The target's C-terminal phenylalanine stood out in this site, lying among side chains from the binder's loops and framework. The target was a DUF2384 domain-containing protein from Hyphomicrobiales, and the binder was a 124-residue nanobody (VHH).

Target sequence: MTPDQIAALNRAISKLFNRWQVDDELGSRILALDAERYRTWRLGELNCPDDDLRLRLSLLLGIHVQLCTFFSKPERGYAWMAKPNDVFGESPLSMLSSGDLNVLVRLQAYLAAETQAPF

Starting binder sequence: QVQLQESGGGLVQAGGSLKLSCTASGLSISIYRMGWFRQIARKKREFVASISPGVGITNYLDSVKGRFIISRDDAKNTLYLQMNSLKPEDTAVYYCAARGVLGIPTDDNPDVYWGQGTQVTVSS

Here is the predicted structure of the unmutated complex.
């Protein structure tokens, strides 16, 4: 991934957090960043994200892209992230608040399976 | 109450074409995976084609691929199946089906909603 691609990914996820109404406490948990590093990331000044952060950002983008395959109106995807869900027993954003990378992986895998289901 | 109503079935000669329609009431198909199934007497209901909500990813039974085209018009709340190059083995009752995606809850929550079926008969 080139520096320009990393910067574009950071901007995309920062905008997505605005759409999902993710506050700083939740955002820092989702990205597993302490408060200072999260603020630096939000300002576009975290220039060399490590492998863990790059993976988290990529998974979040993948989640958004998959939701856009199911909903022609992206607002329905934003709402889906915030609403409690019988599949998980809580909202997807509440799941992500654990900061556990495996939760991000499982959520992306769930959406991928739903996309590929023949019926 | 949810209802799926098929139409467009009938008798057609081999090599001919038919277009099936399925109009929904009581649900918006825009958030459902929609599909067509068919059933020949004394056999299990067979998957024919499906189309996802949103961008409309399609899947087809191998034996109909290239001959059948599934499509949806969410504004008319209607699912279609264009059936071309029909063969006698395509003779069946065709059923419209709707399945919710992404765990979206409903008060009436069967796994799949089904239509009543429409007969397609392909004569040789």
């Amino acid at each position: 991934m080139t520096p320009d691609q990393i910067a574009a990914l950071n901007r995309a996820i920062s905008k997505l957090f605005n759409r999902w109404q993710v506050d700083d406490e939740l955002g820092s948990r989702i990205l597993a960043l302490d408060a200072e590093r999260y603020r630096t990331w939000r300002l576009g000044e975290l220039n060399c994200p490590d492998d863990d952060l790059r993976l988290r950002l990529s998974l979040l983008l993948g989640i958004h892209v998959q939701l856009c395959t199911f909903f022609s109106k992206p607002e329905r995807g934003y709402a889906w992230m915030a609403k409690p869900n019988d599949v998980f027993g809580e909202s997807p954003l509440s799941m992500l608040s654990s900061g556990d990378l495996n939760v991000l992986v499982r959520l992306q895998a769930y959406l991928a399976a739903e996309t590929q289901a023949p019926f | 109450q949810v209802q799926l109503q098929e139409s467009g079935g009938g008798l057609v000669q081999a090599g001919g074409s038919l277009k099936l329609s399925c109009t929904a009431s009581g649900l918006s198909i825009s958030i459902y995976r929609m599909g067509w199934f068919r059933q020949i007497a004394r056999k299990k209901r067979e998957f024919v084609a499906s189309i996802s909500p949103g961008v409309g990813i399609t899947n087809y039974l191998d034996s109909v691929k290239g001959r059948f085209i599934i499509s949806r018009d969410d504004a008319k709340n209607t699912l279609y199946l264009q059936m071309n190059s029909l063969k006698p083995e395509d003779t069946a009752v065709y059923y419209c089906a709707a399945r919710g995606v992404l765990g979206i809850p409903t008060d009436d929550n069967p796994d799949v909603y089904w239509g009543q079926g429409t007969q397609v008969t392909v004569s040789s």

All structures were modelled, so every effect on binding is a prediction, not a measurement. Numbering runs sequentially along each chain rather than by an antibody scheme.

At the start, that phenylalanine, target F119, was surrounded by binder R33, F37, F47, S50, A97, R99 and V112. Binder L102 in CDR3 lay against target F70, F71, W80 and E114, while CDR2 met target T69, F70 and P118. Each variant was built on and compared with the parent, the best design up to that point.

## I57->R/D111->L

Given I57->R/D111->L, the binder was predicted to bind far worse. In CDR2, I57 had only grazed target T115, whereas arginine lay against target Q116 and hydrogen-bonded to its backbone. Position 111 in CDR3 made no lasting contact either way. Binder R33 and R99 even gained salt bridges to target E114, so the contacts did not explain the loss. The starting design remained the parent.

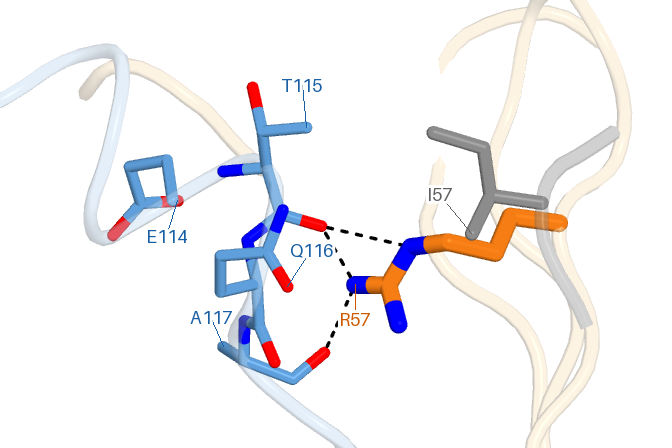
Binder I57->R near target E114, T115, Q116 and A117, with the old side chain gray, the new one orange and target residues blue. The close-ups each come from a single predicted structure, whose polar contacts are dashed; only those that persist from model to model count as bonds in the text.

## S52->L/P105->R

Following S52->L/P105->R, predicted binding was enhanced. Neither original residue had engaged the target consistently. Leucine in CDR2 now rested on target F70 and T115, and nearby binder G54 gained a backbone hydrogen bond with that phenylalanine. Arginine in CDR3 just reached target D86. Covering the aromatic ring with a nonpolar side chain plausibly helped, although the edits were not tested separately. Both were carried forward.

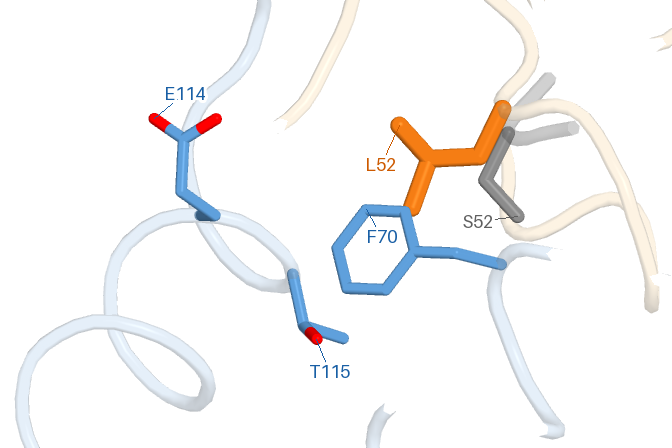
Binder S52->L beside target F70, E114 and T115.

## R33->Y/G35->L

The variant R33->Y/G35->L gave a large loss of predicted affinity. In the parent's CDR1, R33 had hydrogen-bonded to the backbone of target E114 and leaned on target F119, which binder G35 only brushed. The variant could not be placed reliably on the target. The added bulk may have crowded the terminal ring, but no dependable contacts were available to check this.

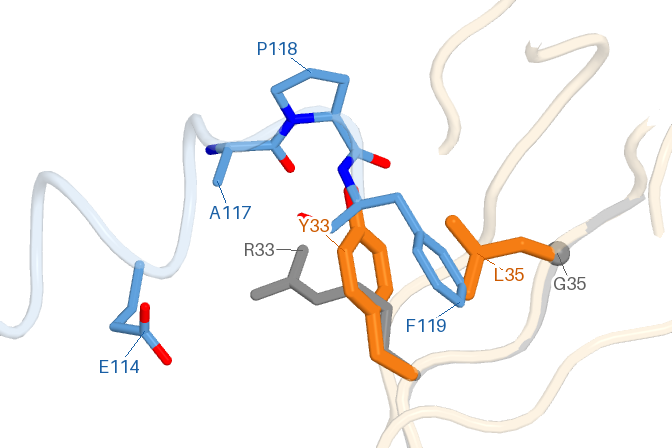
Binder R33->Y/G35->L, laid onto the parent's pose, near target E114, A117, P118 and F119.

## V55->P/I57->R

With V55->P/I57->R on the binder, computed affinity decreased sharply relative to the parent. Proline in CDR2 still touched target T69 but lost valine's backbone hydrogen bond to it, and the bond from binder G54 to target F70 also disappeared. Arginine, like isoleucine, hardly reached target T115. Proline lacks an amide hydrogen and restricts the backbone, so it may have disrupted this pairing. However, I57->R had now appeared in two heavy losses.

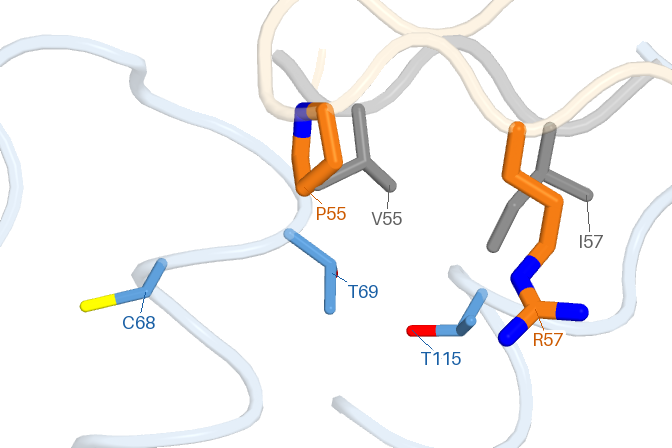
Binder V55->P/I57->R with target C68, T69 and T115.

## V101->I

Should the binder carry V101->I, the prediction was that its affinity would hold roughly steady. The longer CDR3 side chain reached target F71 as well as F70. Binder L102 gained contact with target Y110 but lost its backbone hydrogen bond to target E114, and binder I31 left target F71. These shifts may have cancelled out, and the parent was retained.

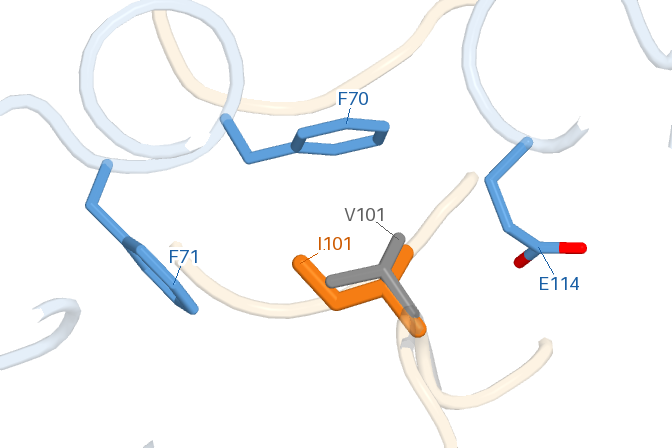
Binder V101->I beside target F70, F71 and E114.

## L52->D/A98->W

L52->D/A98->W was predicted to strongly disfavor complex formation, and no trustworthy binding arrangement emerged. Binder L52 had covered target F70 and T115, while A98 in CDR3 had sat at the edge of target F119. A charge against an aromatic ring could have been costly, as could a tryptophan in the space of an alanine.

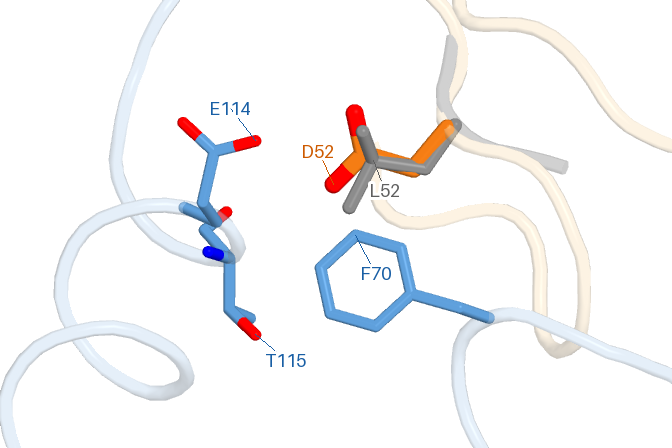
Binder L52->D, superimposed on the parent's pose, near target F70, E114 and T115.

## L52->D/V112->A

If given L52->D/V112->A, the binder was expected to bind worse. Aspartate kept only marginal contact with target F70 and T115, and alanine in CDR3 gave up valine's contact with target F119. Both edits removed nonpolar packing, a likely reason for the decline. The milder loss here suggested that A98->W had added to the harm in the previous variant.

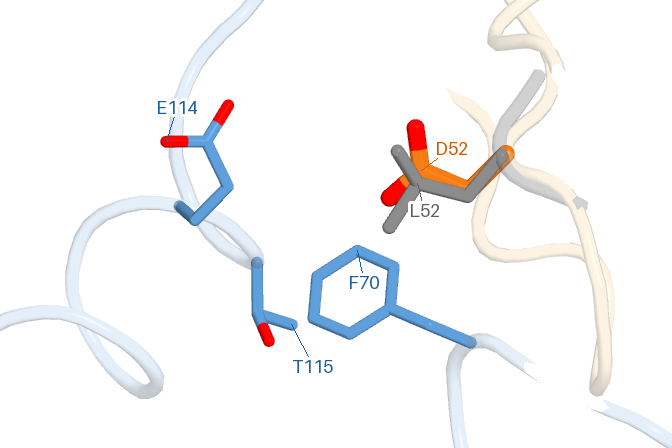
Binder L52->D beside target F70, E114 and T115.

## R33->Y/G103->A

After R33->Y/G103->A, modelled binding was greatly reduced. Binder R33 had engaged target E114 and F119, while G103 in CDR3 had skimmed target N85, D86, V87 and Y110. The variant's placement was too uncertain to read new contacts from. Losing the arginine or adding a methyl group where CDR3 passed the target could each have contributed.

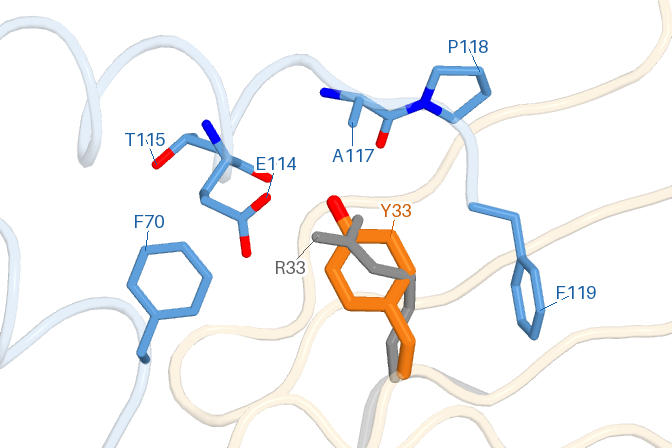
Binder R33->Y, laid onto the parent's pose, among target F70, E114, T115, A117, P118 and F119.

## V55->R/R105->K

The variant V55->R/R105->K came out near parity in predicted affinity. Arginine at binder position 55 preserved both the packing and the backbone hydrogen bond with target T69, suggesting that the main chain mattered more there than the side chain. Lysine at 105 lost only a faint contact with target D86. Neither edit was kept.

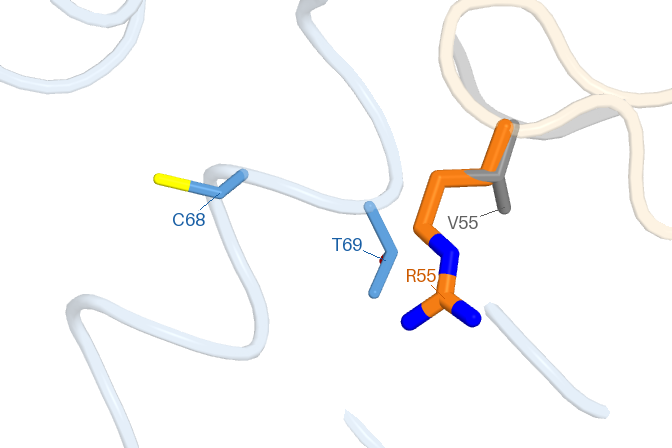
Binder V55->R next to target C68 and T69.

## G100->K

With G100->K on the binder, predicted affinity increased over the parent's. The CDR3 glycine had made no stable contact, whereas lysine formed a salt bridge with target D86. Binder G103 gained a backbone hydrogen bond to the same aspartate, and binder R105 settled against target P84, although some contacts elsewhere lapsed. The charge pair probably drew CDR3 toward this target loop. This variant became the parent.

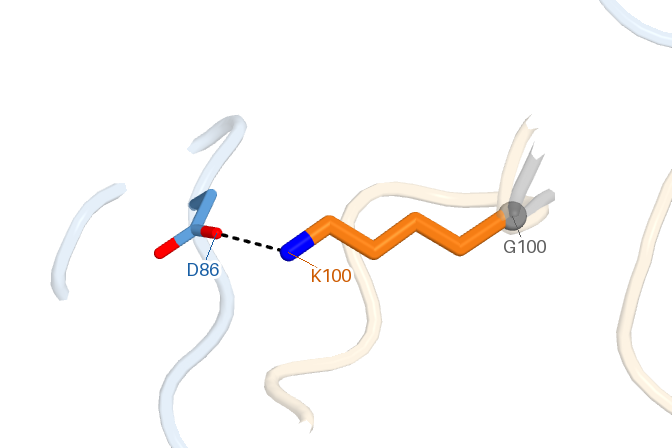
Binder G100->K with target D86.

## M34->L/L52->F

Were the binder to carry M34->L/L52->F, its affinity was expected to fall. Position 34 in CDR1 stayed at the fringe of target F119, and phenylalanine at 52 met target F70 and T115 just as leucine had. Binder R33 lost a hydrogen bond to the backbone of target A117. Either edit might have nudged that arginine, but the contacts offered little further explanation.

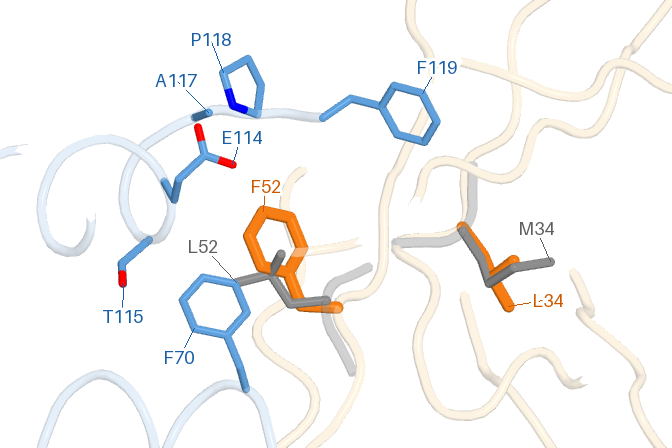
Binder M34->L/L52->F near target F70, E114, T115, A117, P118 and F119.

## R33->Y/N59->Y

R33->Y/N59->Y likely disfavored complex formation, according to the prediction. In this parent, R33 formed a salt bridge with target E114 and hydrogen bonds to the backbones of target E114 and A117. Tyrosine touched target F70 and F119 and hydrogen-bonded to the glutamate, but could not pair with its charge. Binder Y59 in CDR2 extended its contacts from target P118 back to T115, while binder K100 lost its bridge to target D86. The added packing apparently did not repay the lost charge pairs.

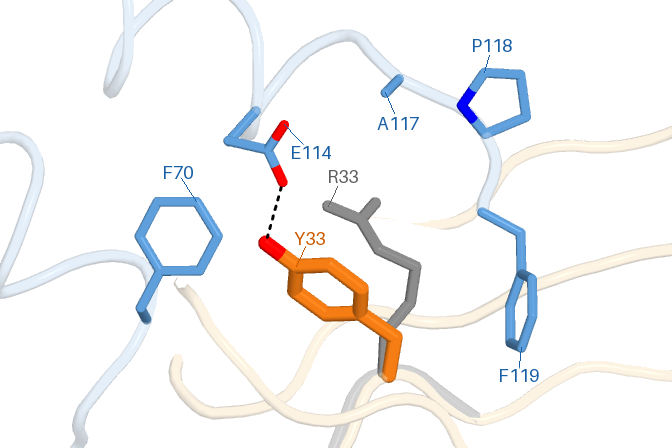
Binder R33->Y among target F70, E114, A117, P118 and F119.

## R105->A

Given R105->A, the binder was predicted to bind less well. In the parent, R105 now lay along target P84 and N85 and formed a salt bridge with target D86. Alanine barely reached the aspartate, and binder L102 also lost contact with target Y110. This single edit indicated that the arginine was contributing, presumably through both reach and charge.

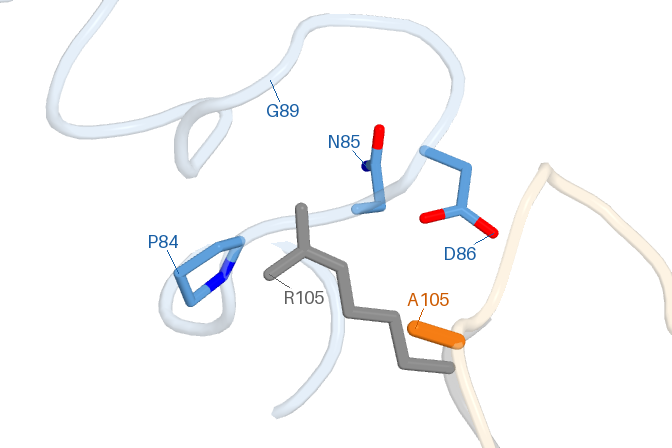
Binder R105->A beside target P84, N85, D86 and G89.

## S30->L/G103->L

Following S30->L/G103->L, computed binding dropped steeply. Position 30 in CDR1 remained in glancing contact with target R76. Leucine at 103 lost glycine's backbone hydrogen bond to target D86, and the salt bridges of binder R33 and K100 also vanished. This part of CDR3 may need glycine to approach closely, which would fit the earlier alanine variant too, though neither replacement was tested alone.

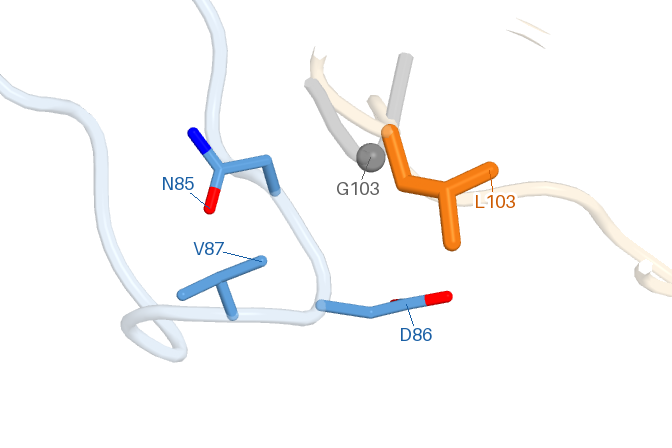
Binder G103->L near target N85, D86 and V87.

## S50->V

The variant S50->V left predicted affinity about level. Serine in CDR2 had hydrogen-bonded to the backbone of target P118, whereas valine packed against target A117 and F119. Binder R33 shifted its hydrogen bonding from the backbones of target E114 and A117 to that of P118. The exchange appeared even, and the parent kept its serine.

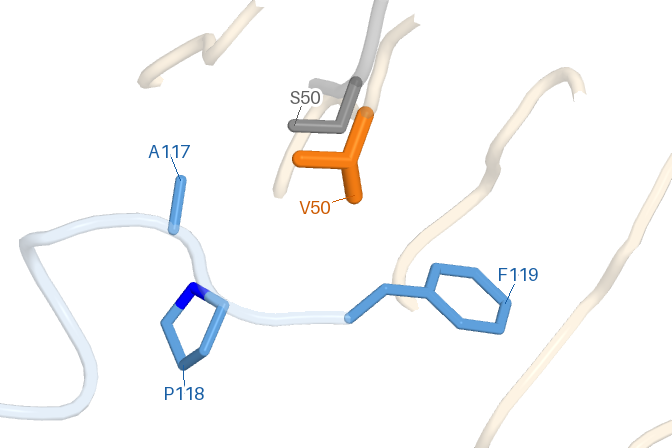
Binder S50->V beside target A117, P118 and F119.

## V101->I/D108->N

With V101->I/D108->N on the binder, modelled affinity rose above the parent's. Isoleucine contacted target F70 and F71, as valine did in this parent, and binder I104 regained contact with target W80. Position 108 in CDR3 had no persistent contact in either form. V101->I alone had been neutral in an earlier parent, so the gain may have come from removing a negative charge or from isoleucine fitting better beside binder K100. Both edits were carried forward.

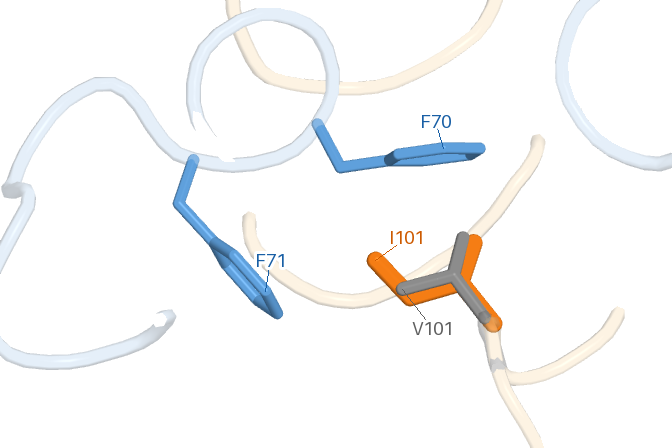
Binder V101->I against target F70 and F71.

## I31->M/R105->N

Should the binder carry I31->M/R105->N, the modelling indicated that affinity would fall. Methionine in CDR1 rested on target F71 and R76, where isoleucine had only brushed the latter. Asparagine at 105 touched and hydrogen-bonded to target D86, but lost the salt bridge and the contacts with target P84 and N85. Together with R105->A, this pointed to the missing arginine as the likelier cause. The parent was retained.

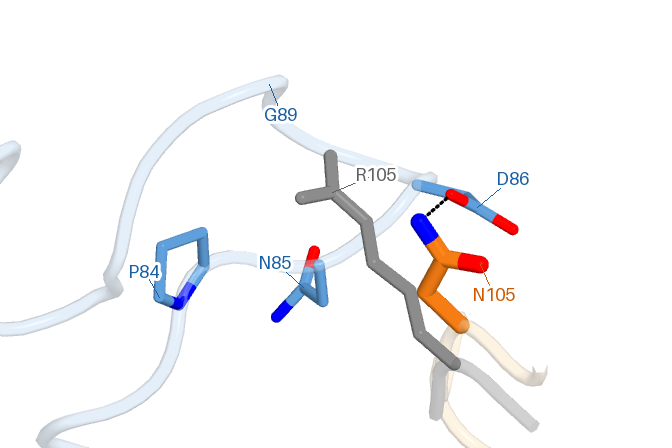
Binder R105->N beside target P84, N85, D86 and G89.

## What the predictions favored

The best design carried S52->L/G100->K/V101->I/P105->R/D108->N. It was predicted to bind far better than the start, with a confidently modelled interface.

Final binder sequence: QVQLQESGGGLVQAGGSLKLSCTASGLSISIYRMGWFRQIARKKREFVASILPGVGITNYLDSVKGRFIISRDDAKNTLYLQMNSLKPEDTAVYYCAARKILGIRTDNNPDVYWGQGTQVTVSS

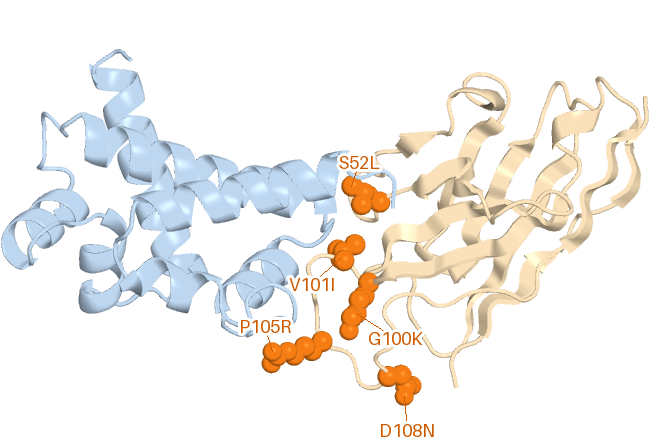
The whole final complex, with the target pale blue, the binder pale orange and side chains that differ from the start shown as orange spheres.

The predictions favored a pocket around target F119, lined by binder F37, F47, A97, R99 and V112, with arginine at 33 both flanking the ring and pairing with target E114. Binder position 50 accepted serine or valine. Over target F70, F71 and W80, they favored aliphatic binder side chains: L52, I101, L102 and I104. At target D86, they favored the long, positive K100 and R105. Backbone hydrogen bonds from binder G54, V55 and G103 completed the interface, with arginine also tolerated at 55.

The clearest thing to avoid was a short, neutral side chain at binder position 105. Other warnings came only from paired edits and were less certain: tyrosine at 33, aspartate or phenylalanine at 52, proline at 55, arginine at 57, and added bulk at 35, 98 or 103. Extra contacts alone did not ensure better predicted binding, particularly when a salt bridge or backbone pairing was lost in exchange.